The target is a type II toxin-antitoxin system RelE/ParE family toxin from Alphaproteobacteria.

Target sequence: MKRTVRLTQTARRDLLRLEDFLAEKSPEAANRAMNALSGALLSLGEHAERGRPAQEPGLRQINVPFGNSGYVIRYRIGPSAVVVTRVKHARER

Starting minibinder sequence: EDEDEDEDEGEGDITLPAFYLRLKRKARRGLRRARRRGRRPSRRVRTYARFAARLAEDMERVLQ

Here is the predicted structure of the unmutated complex.
Amino acid sequence: MKRTVRLTQTARRDLLRLEDFLAEKSPEAANRAMNALSGALLSLGEHAERGRPAQEPGLRQINVPFGNSGYVIRYRIGPSAVVVTRVKHARER
Amino acid sequence: EDEDEDEDEGEGDITLPAFYLRLKRKARRGLRRARRRGRRPSRRVRTYARFAARLAEDMERVLQ
Repeated sequence: MKRTVRLTQTARRDLLRLEDFLAEKSPEAANRAMNALSGALLSLGEHAERGRPAQEPGLRQINVPFGNSGYVIRYRIGPSAVVVTRVKHARER
Repeated sequence: EDEDEDEDEGEGDITLPAFYLRLKRKARRGLRRARRRGRRPSRRVRTYARFAARLAEDMERVLQ
């Protein structure tokens, strides 16, 4: 089943924050990390049901491996859309 | 002129392609403003431009 991927304001700010943090250290790492996140976001359109339940009721999450750690994308599945609510570094609580 | 950038951060959700288009538009406006004033683009404008360029490539593949 294919769904539109949508981003909340919080998720959009998360993505910009993560890019800015990495770009200050290594523009090359930021490029690779954001490409991995973009691919994972697009994949939720077809594969959203593979995520595991998140701590918040009704939300799911997937891990996006990158280097020695990675990111977590938290989202909600709707009838025609996947709504991404947060994007965090994997070691964040 | 400067306040137009803040209007596009609306509270509702938007699609992934719409997000990259907003960033591209913000980057273009910021670059034009910097050029008119003879200054370098701000850090925020440069961030928008980098992110929009990466997502634009992915969105082109999805739209094909």

All the structures and binding effects that follow come from computation, not measurement.

## Step 1: Position 19

Is binding diminished when the binder's Phe19 changes to Ile? Yes, predicted binding is greatly diminished. Phe19, in the first helix, rests against the target's Leu7, Arg12 and Leu16, whereas the variant cannot be placed reliably on the target. A shorter, branched side chain probably cannot span that patch. The starting design remains the running best.

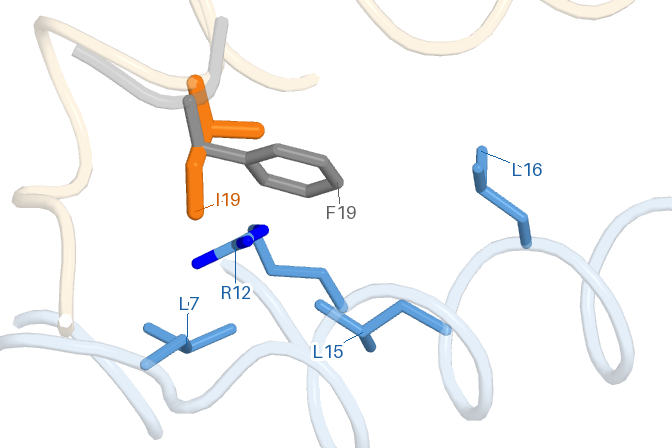
Phe19 to Ile, with the old side chain gray, the new one orange, and target residues Leu7, Arg12, Leu15 and Leu16 blue. These views use one predicted model apiece and draw its polar contacts as dashes; the discussion ignores those that don't recur across predictions.

## Step 2: Position 54

Would you expect Arg54 to Asn to leave the target bound more firmly? Yes, more firmly in the model, and the mutation is kept. In the second helix, Arg54 touches the target's Asn31, while Asn54 meets Met34 as well. The compact amide may fit this surface better, even though binder Gly10 loses a backbone hydrogen bond to target Arg12.

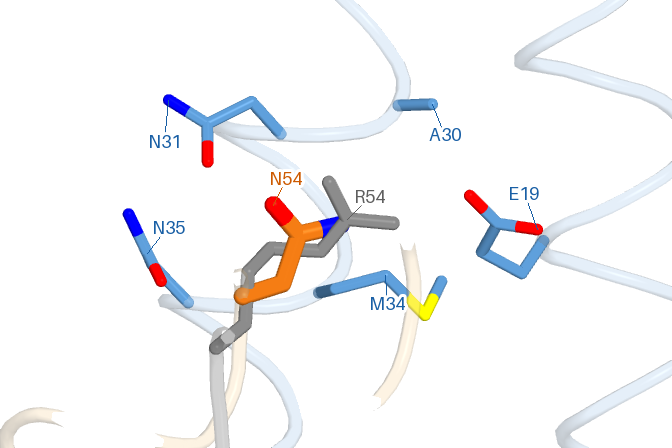
Arg54 to Asn beside target Asn31, Met34 and Asn35.

## Step 3: Positions 51 and 58

Does Phe51 to Asp, together with Asp58 to Tyr, weaken binding? Yes, the predicted loss is large, and both are dropped. Phe51 lies against the target's Leu15, Leu16, Glu19 and Met34, and binder Asp58 hydrogen-bonds to target Ser38. The variant has no dependable bound arrangement. Putting a charge on that largely nonpolar patch is a plausible cause, though either mutation could contribute.

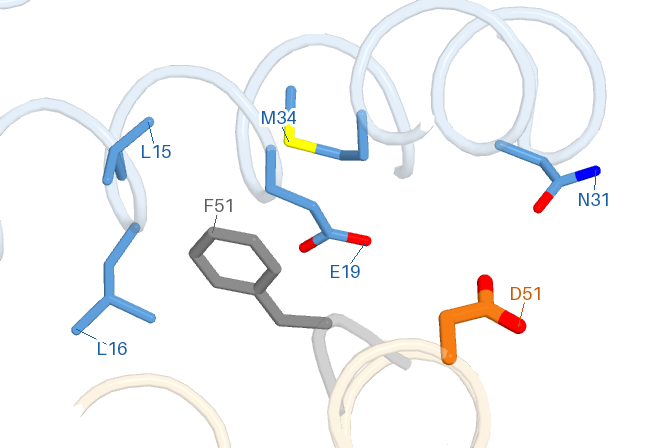
Phe51 to Asp, overlaid on the earlier design's pose, near target Leu15, Leu16, Glu19 and Met34.

## Step 4: Positions 14 and 15

Is binding reduced by Ile14 to Trp with Thr15 to Val? Yes, it is predicted to fall, so neither stays. In the binder's loop, Trp14 preserves the backbone hydrogen bond with target Leu7 and the contact with Arg12. Val15 still touches target Arg6 but no longer Thr4. The loop may accommodate the added bulk poorly, or miss the threonine.

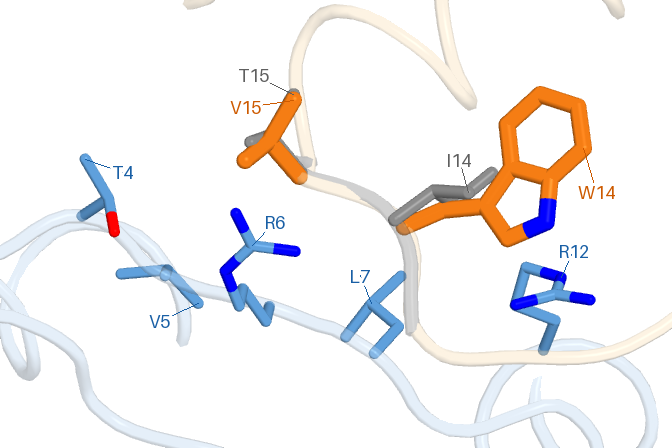
Ile14 to Trp and Thr15 to Val along target Thr4, Arg6, Leu7 and Arg12.

## Step 5: Position 9

What do you think: does Glu9 to Gln hold the target more firmly than the running best? No, about as firmly by prediction, so Glu9 stays. Its backbone hydrogen bond to the target's Gln9 fades to a glancing contact in the variant, suggesting that this loop bond contributes little.

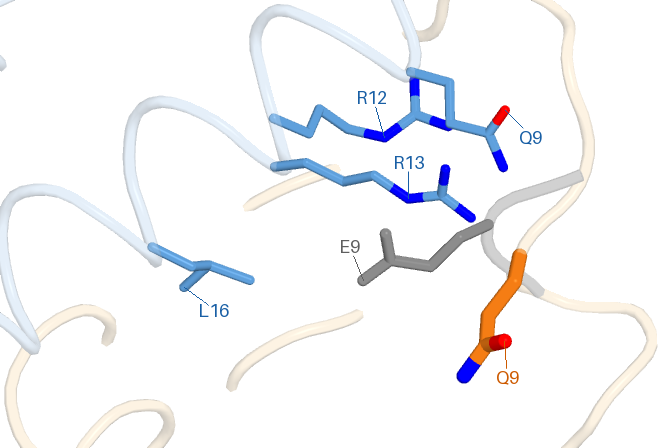
Glu9 to Gln near target Gln9, Arg12 and Arg13.

## Step 6: Positions 55 and 57

Do Leu55 to Met and Glu57 to Pro weaken binding? No, they strengthen it in the model, and both are carried forward. Leu55 sits against target Ser38, which Met55 only grazes, and position 57 has no lasting target contact before or after. Proline usually disturbs a helix, and these contacts do not explain the gain.

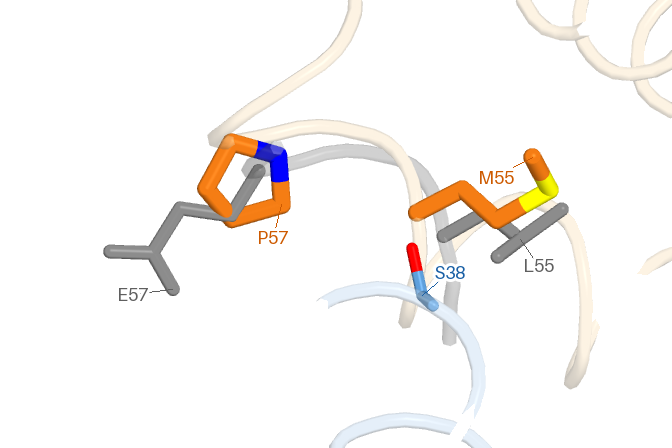
Leu55 to Met and Glu57 to Pro, shown with target Ser38.

## Step 7: Positions 14 and 55

Is binding diminished by Ile14 to Trp plus Met55 to Ser? Yes, computed binding drops sharply, and the running best stands. Trp14 retains the contacts with target Leu7 and Arg12, and Ser55, like methionine, only brushes target Ser38. With so little changed at either site, the cause is unclear, although serine's weak preference for helices might contribute.

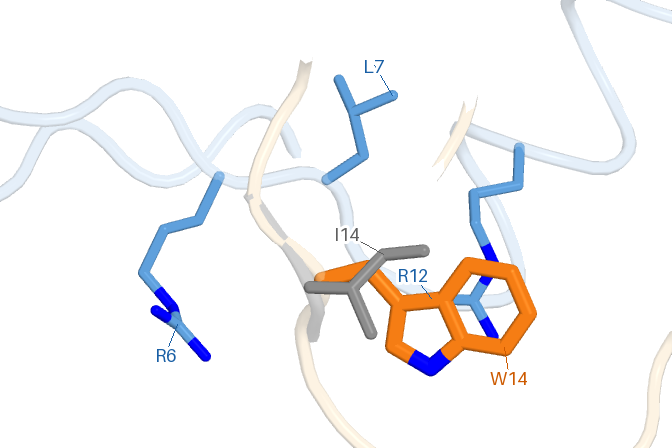
Ile14 to Trp beside target Arg6, Leu7 and Arg12.

## Step 8: Position 11

Might Glu11 to Leu give a firmer hold? No, the predicted hold is about the same, and Glu11 stays. Either side chain merely skims the target's Gln9, which may be why trading charge for a nonpolar group matters little at this loop position.

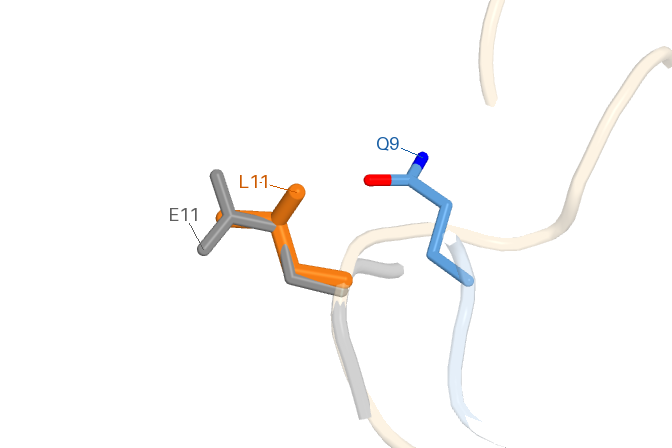
Glu11 to Leu near target Gln9.

## Step 9: Positions 14 and 16

Does Ile14 to Glu with Leu16 to Trp weaken binding? Yes, it is predicted to, and the pair is set aside. Glu14 adds a salt bridge to target Arg12. In the binder's first helix, Trp16 keeps leucine's contacts with target Leu7, Leu41 and Leu42 and also reaches Leu15 and Ser38. However, binder Arg43 loses its salt bridge to target Glu24. The added contacts may come at the cost of overall fit.

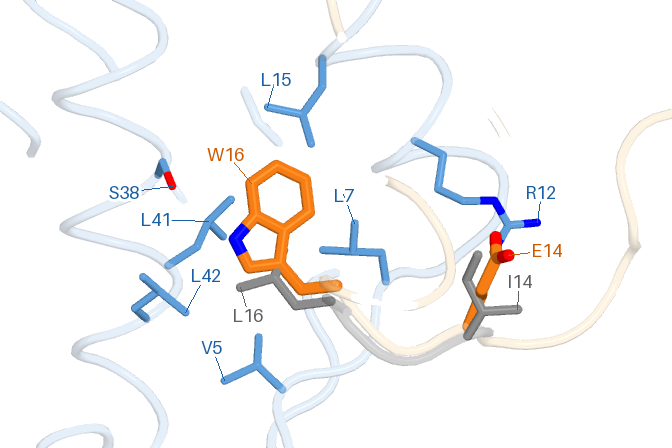
Leu16 to Trp and Ile14 to Glu among target Leu7, Arg12, Leu41 and Leu42.

## Step 10: Positions 13 and 51

Is binding lessened by Asp13 to Trp and Phe51 to Tyr? Yes, by a wide margin in the prediction, so neither is kept. Trp13 gives up aspartate's salt bridge and backbone hydrogen bond to target Arg6. Tyr51 retains phenylalanine's contacts and adds a hydrogen bond to the backbone of target Leu15. Losing the charge pair, burying a hydroxyl, or both could be responsible.

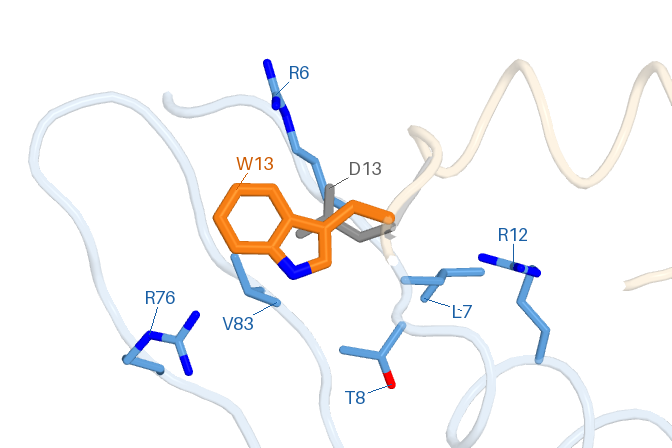
Asp13 to Trp beside target Arg6, Thr8 and Val83.

## Step 11: Position 47

Would you say Thr47 to Arg leaves the target more firmly bound? Yes, the model says so, and this becomes the running best. Threonine's hydrogen bond to target Glu19 gives way to an arginine contact with Asp20. Nearby, binder Arg50 gains a salt bridge to that aspartate, and binder Asn54 a hydrogen bond to the glutamate. Positive charge plausibly suits this acidic stretch.

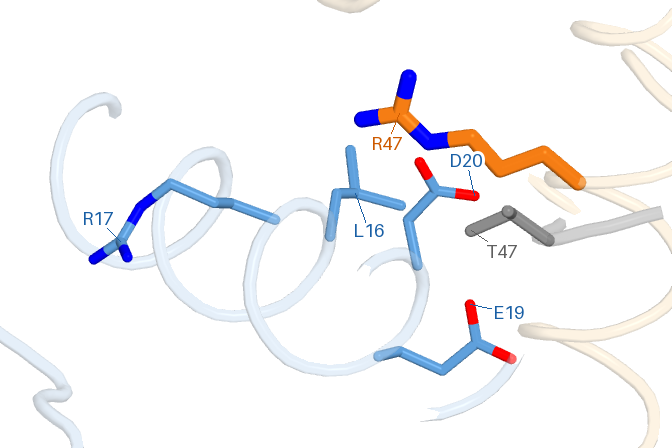
Thr47 to Arg near target Glu19 and Asp20.

## Step 12: Positions 15 and 22

Do Thr15 to Asp and Arg22 to Ala weaken binding? No, predicted binding looks unaffected, and the running best is unchanged. Asp15 turns a simple contact with target Arg6 into a salt bridge, while Ala22 removes a positive charge near target Arg12. Both sound helpful, but water may screen these charges.

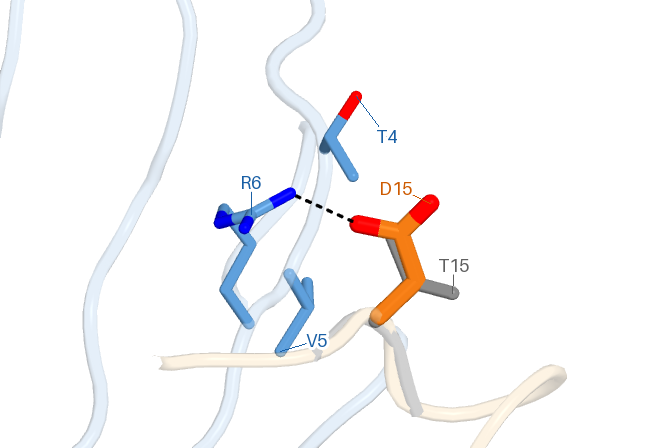
Thr15 to Asp alongside target Thr4, Val5 and Arg6.

## Step 13: Position 54

Is binding diminished in the Asn54 to Ala variant? No, it is computed to be about the same, and Asn54 stays. Alanine loses hydrogen bonds to target Glu19 and Asn31, but still touches Asn31 and Met34 and gains a backbone hydrogen bond to Asn35. Compactness may count for more here than the amide's bonds.

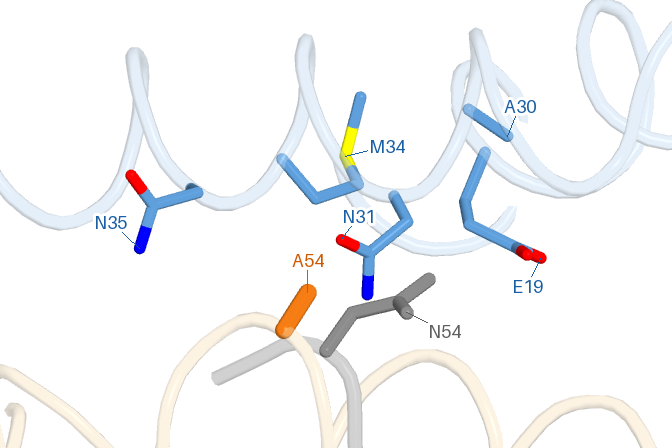
Asn54 to Ala among target Glu19, Asn31, Met34 and Asn35.

## Step 14: Positions 19 and 54

Could Phe19 to Trp with Asn54 to Ile grip the target more firmly? No, less firmly according to the model, so both are dropped. Trp19 adds target Leu15 to phenylalanine's contacts. Ile54 reaches target Asn35 but lacks the hydrogen bonds to Glu19 and Asn31. Since alanine sheds those bonds without apparent cost, bulk or shape at either position seems the likelier problem.

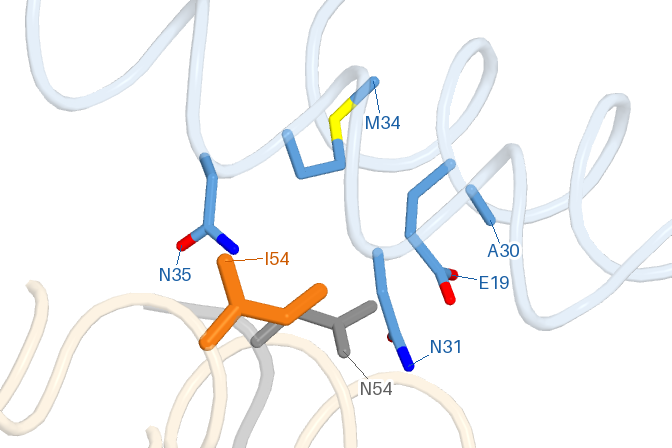
Asn54 to Ile facing target Asn31, Met34 and Asn35.

## Step 15: Position 43

Does Arg43 to Asn weaken binding? Yes, severely in the prediction, and Arg43 stays. From the second helix, arginine forms salt bridges with the target's Asp20 and Glu24, whereas asparagine makes no persistent contact. This single mutation suggests that reach and positive charge matter greatly here.

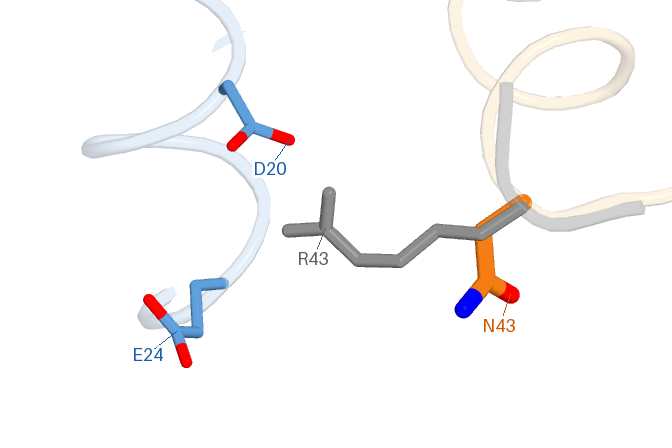
Arg43 to Asn opposite target Asp20 and Glu24.

## Step 16: Positions 47 and 51

Is binding diminished by Arg47 to Thr with Phe51 to Leu? No, it is predicted to be enhanced, and both are kept. Where arginine touches target Asp20, Thr47 hydrogen-bonds to it and also meets Leu16 and Glu19. Leu51 covers the same target residues as phenylalanine. Because Thr47 is restored, this design differs from the lower-ranked step 6 design only by Leu51, suggesting that leucine fits that patch better.

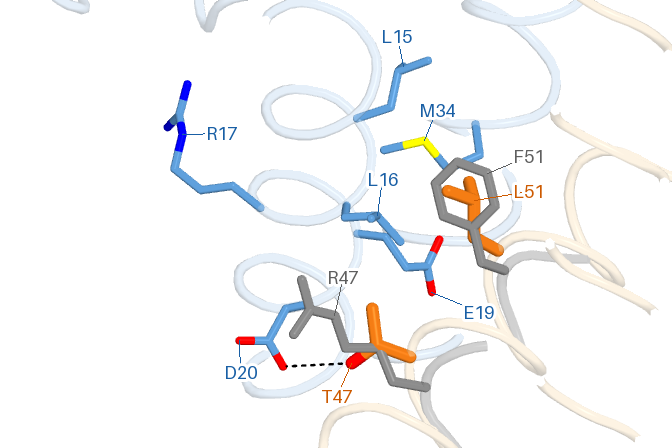
Phe51 to Leu and Arg47 to Thr against target Leu15, Leu16, Glu19, Asp20 and Met34.

## What the predictions favor

The step 16 design is the best overall, with far better predicted binding than the start. It carries Phe51 to Leu, Arg54 to Asn, Leu55 to Met and Glu57 to Pro.

Final sequence: EDEDEDEDEGEGDITLPAFYLRLKRKARRGLRRARRRGRRPSRRVRTYARLAANMAPDMERVLQ

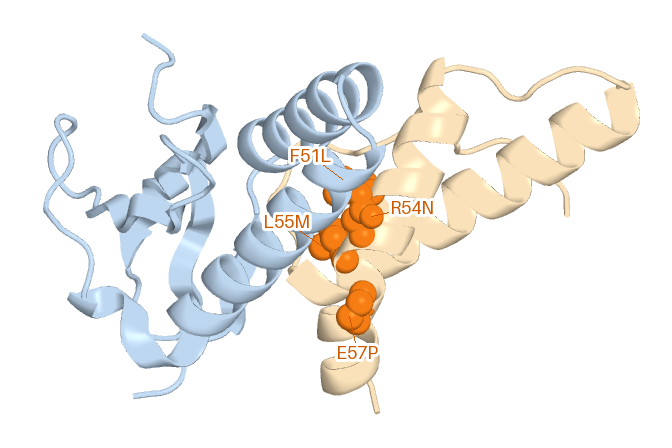
The final complex, with the target pale blue, the binder pale orange and side chains that differ from the start as orange spheres.

So what does this target want? The predictions favor nonpolar side chains of the right size: binder Phe19 against target Leu7 and Arg12, binder Leu16 against target Leu41 and Leu42, and binder Leu51 against target Leu15, Leu16 and Met34. Around these, they favor a long, positive side chain at binder position 43, facing target Asp20 and Glu24, and a compact one at 54, while 47 accepts Thr or Arg. The best designs also keep the loop's Asp13 paired with target Arg6, and Ile14 backbone-bonded to target Leu7.

The predictions argue against Ile at binder position 19 and Asn at 43. Less certainly, because these mutations come in pairs, they disfavor Trp at 13, 14, 16 or 19, Asp or Tyr at 51, and Ser at 55. An extra contact or salt bridge is no guarantee of better predicted binding.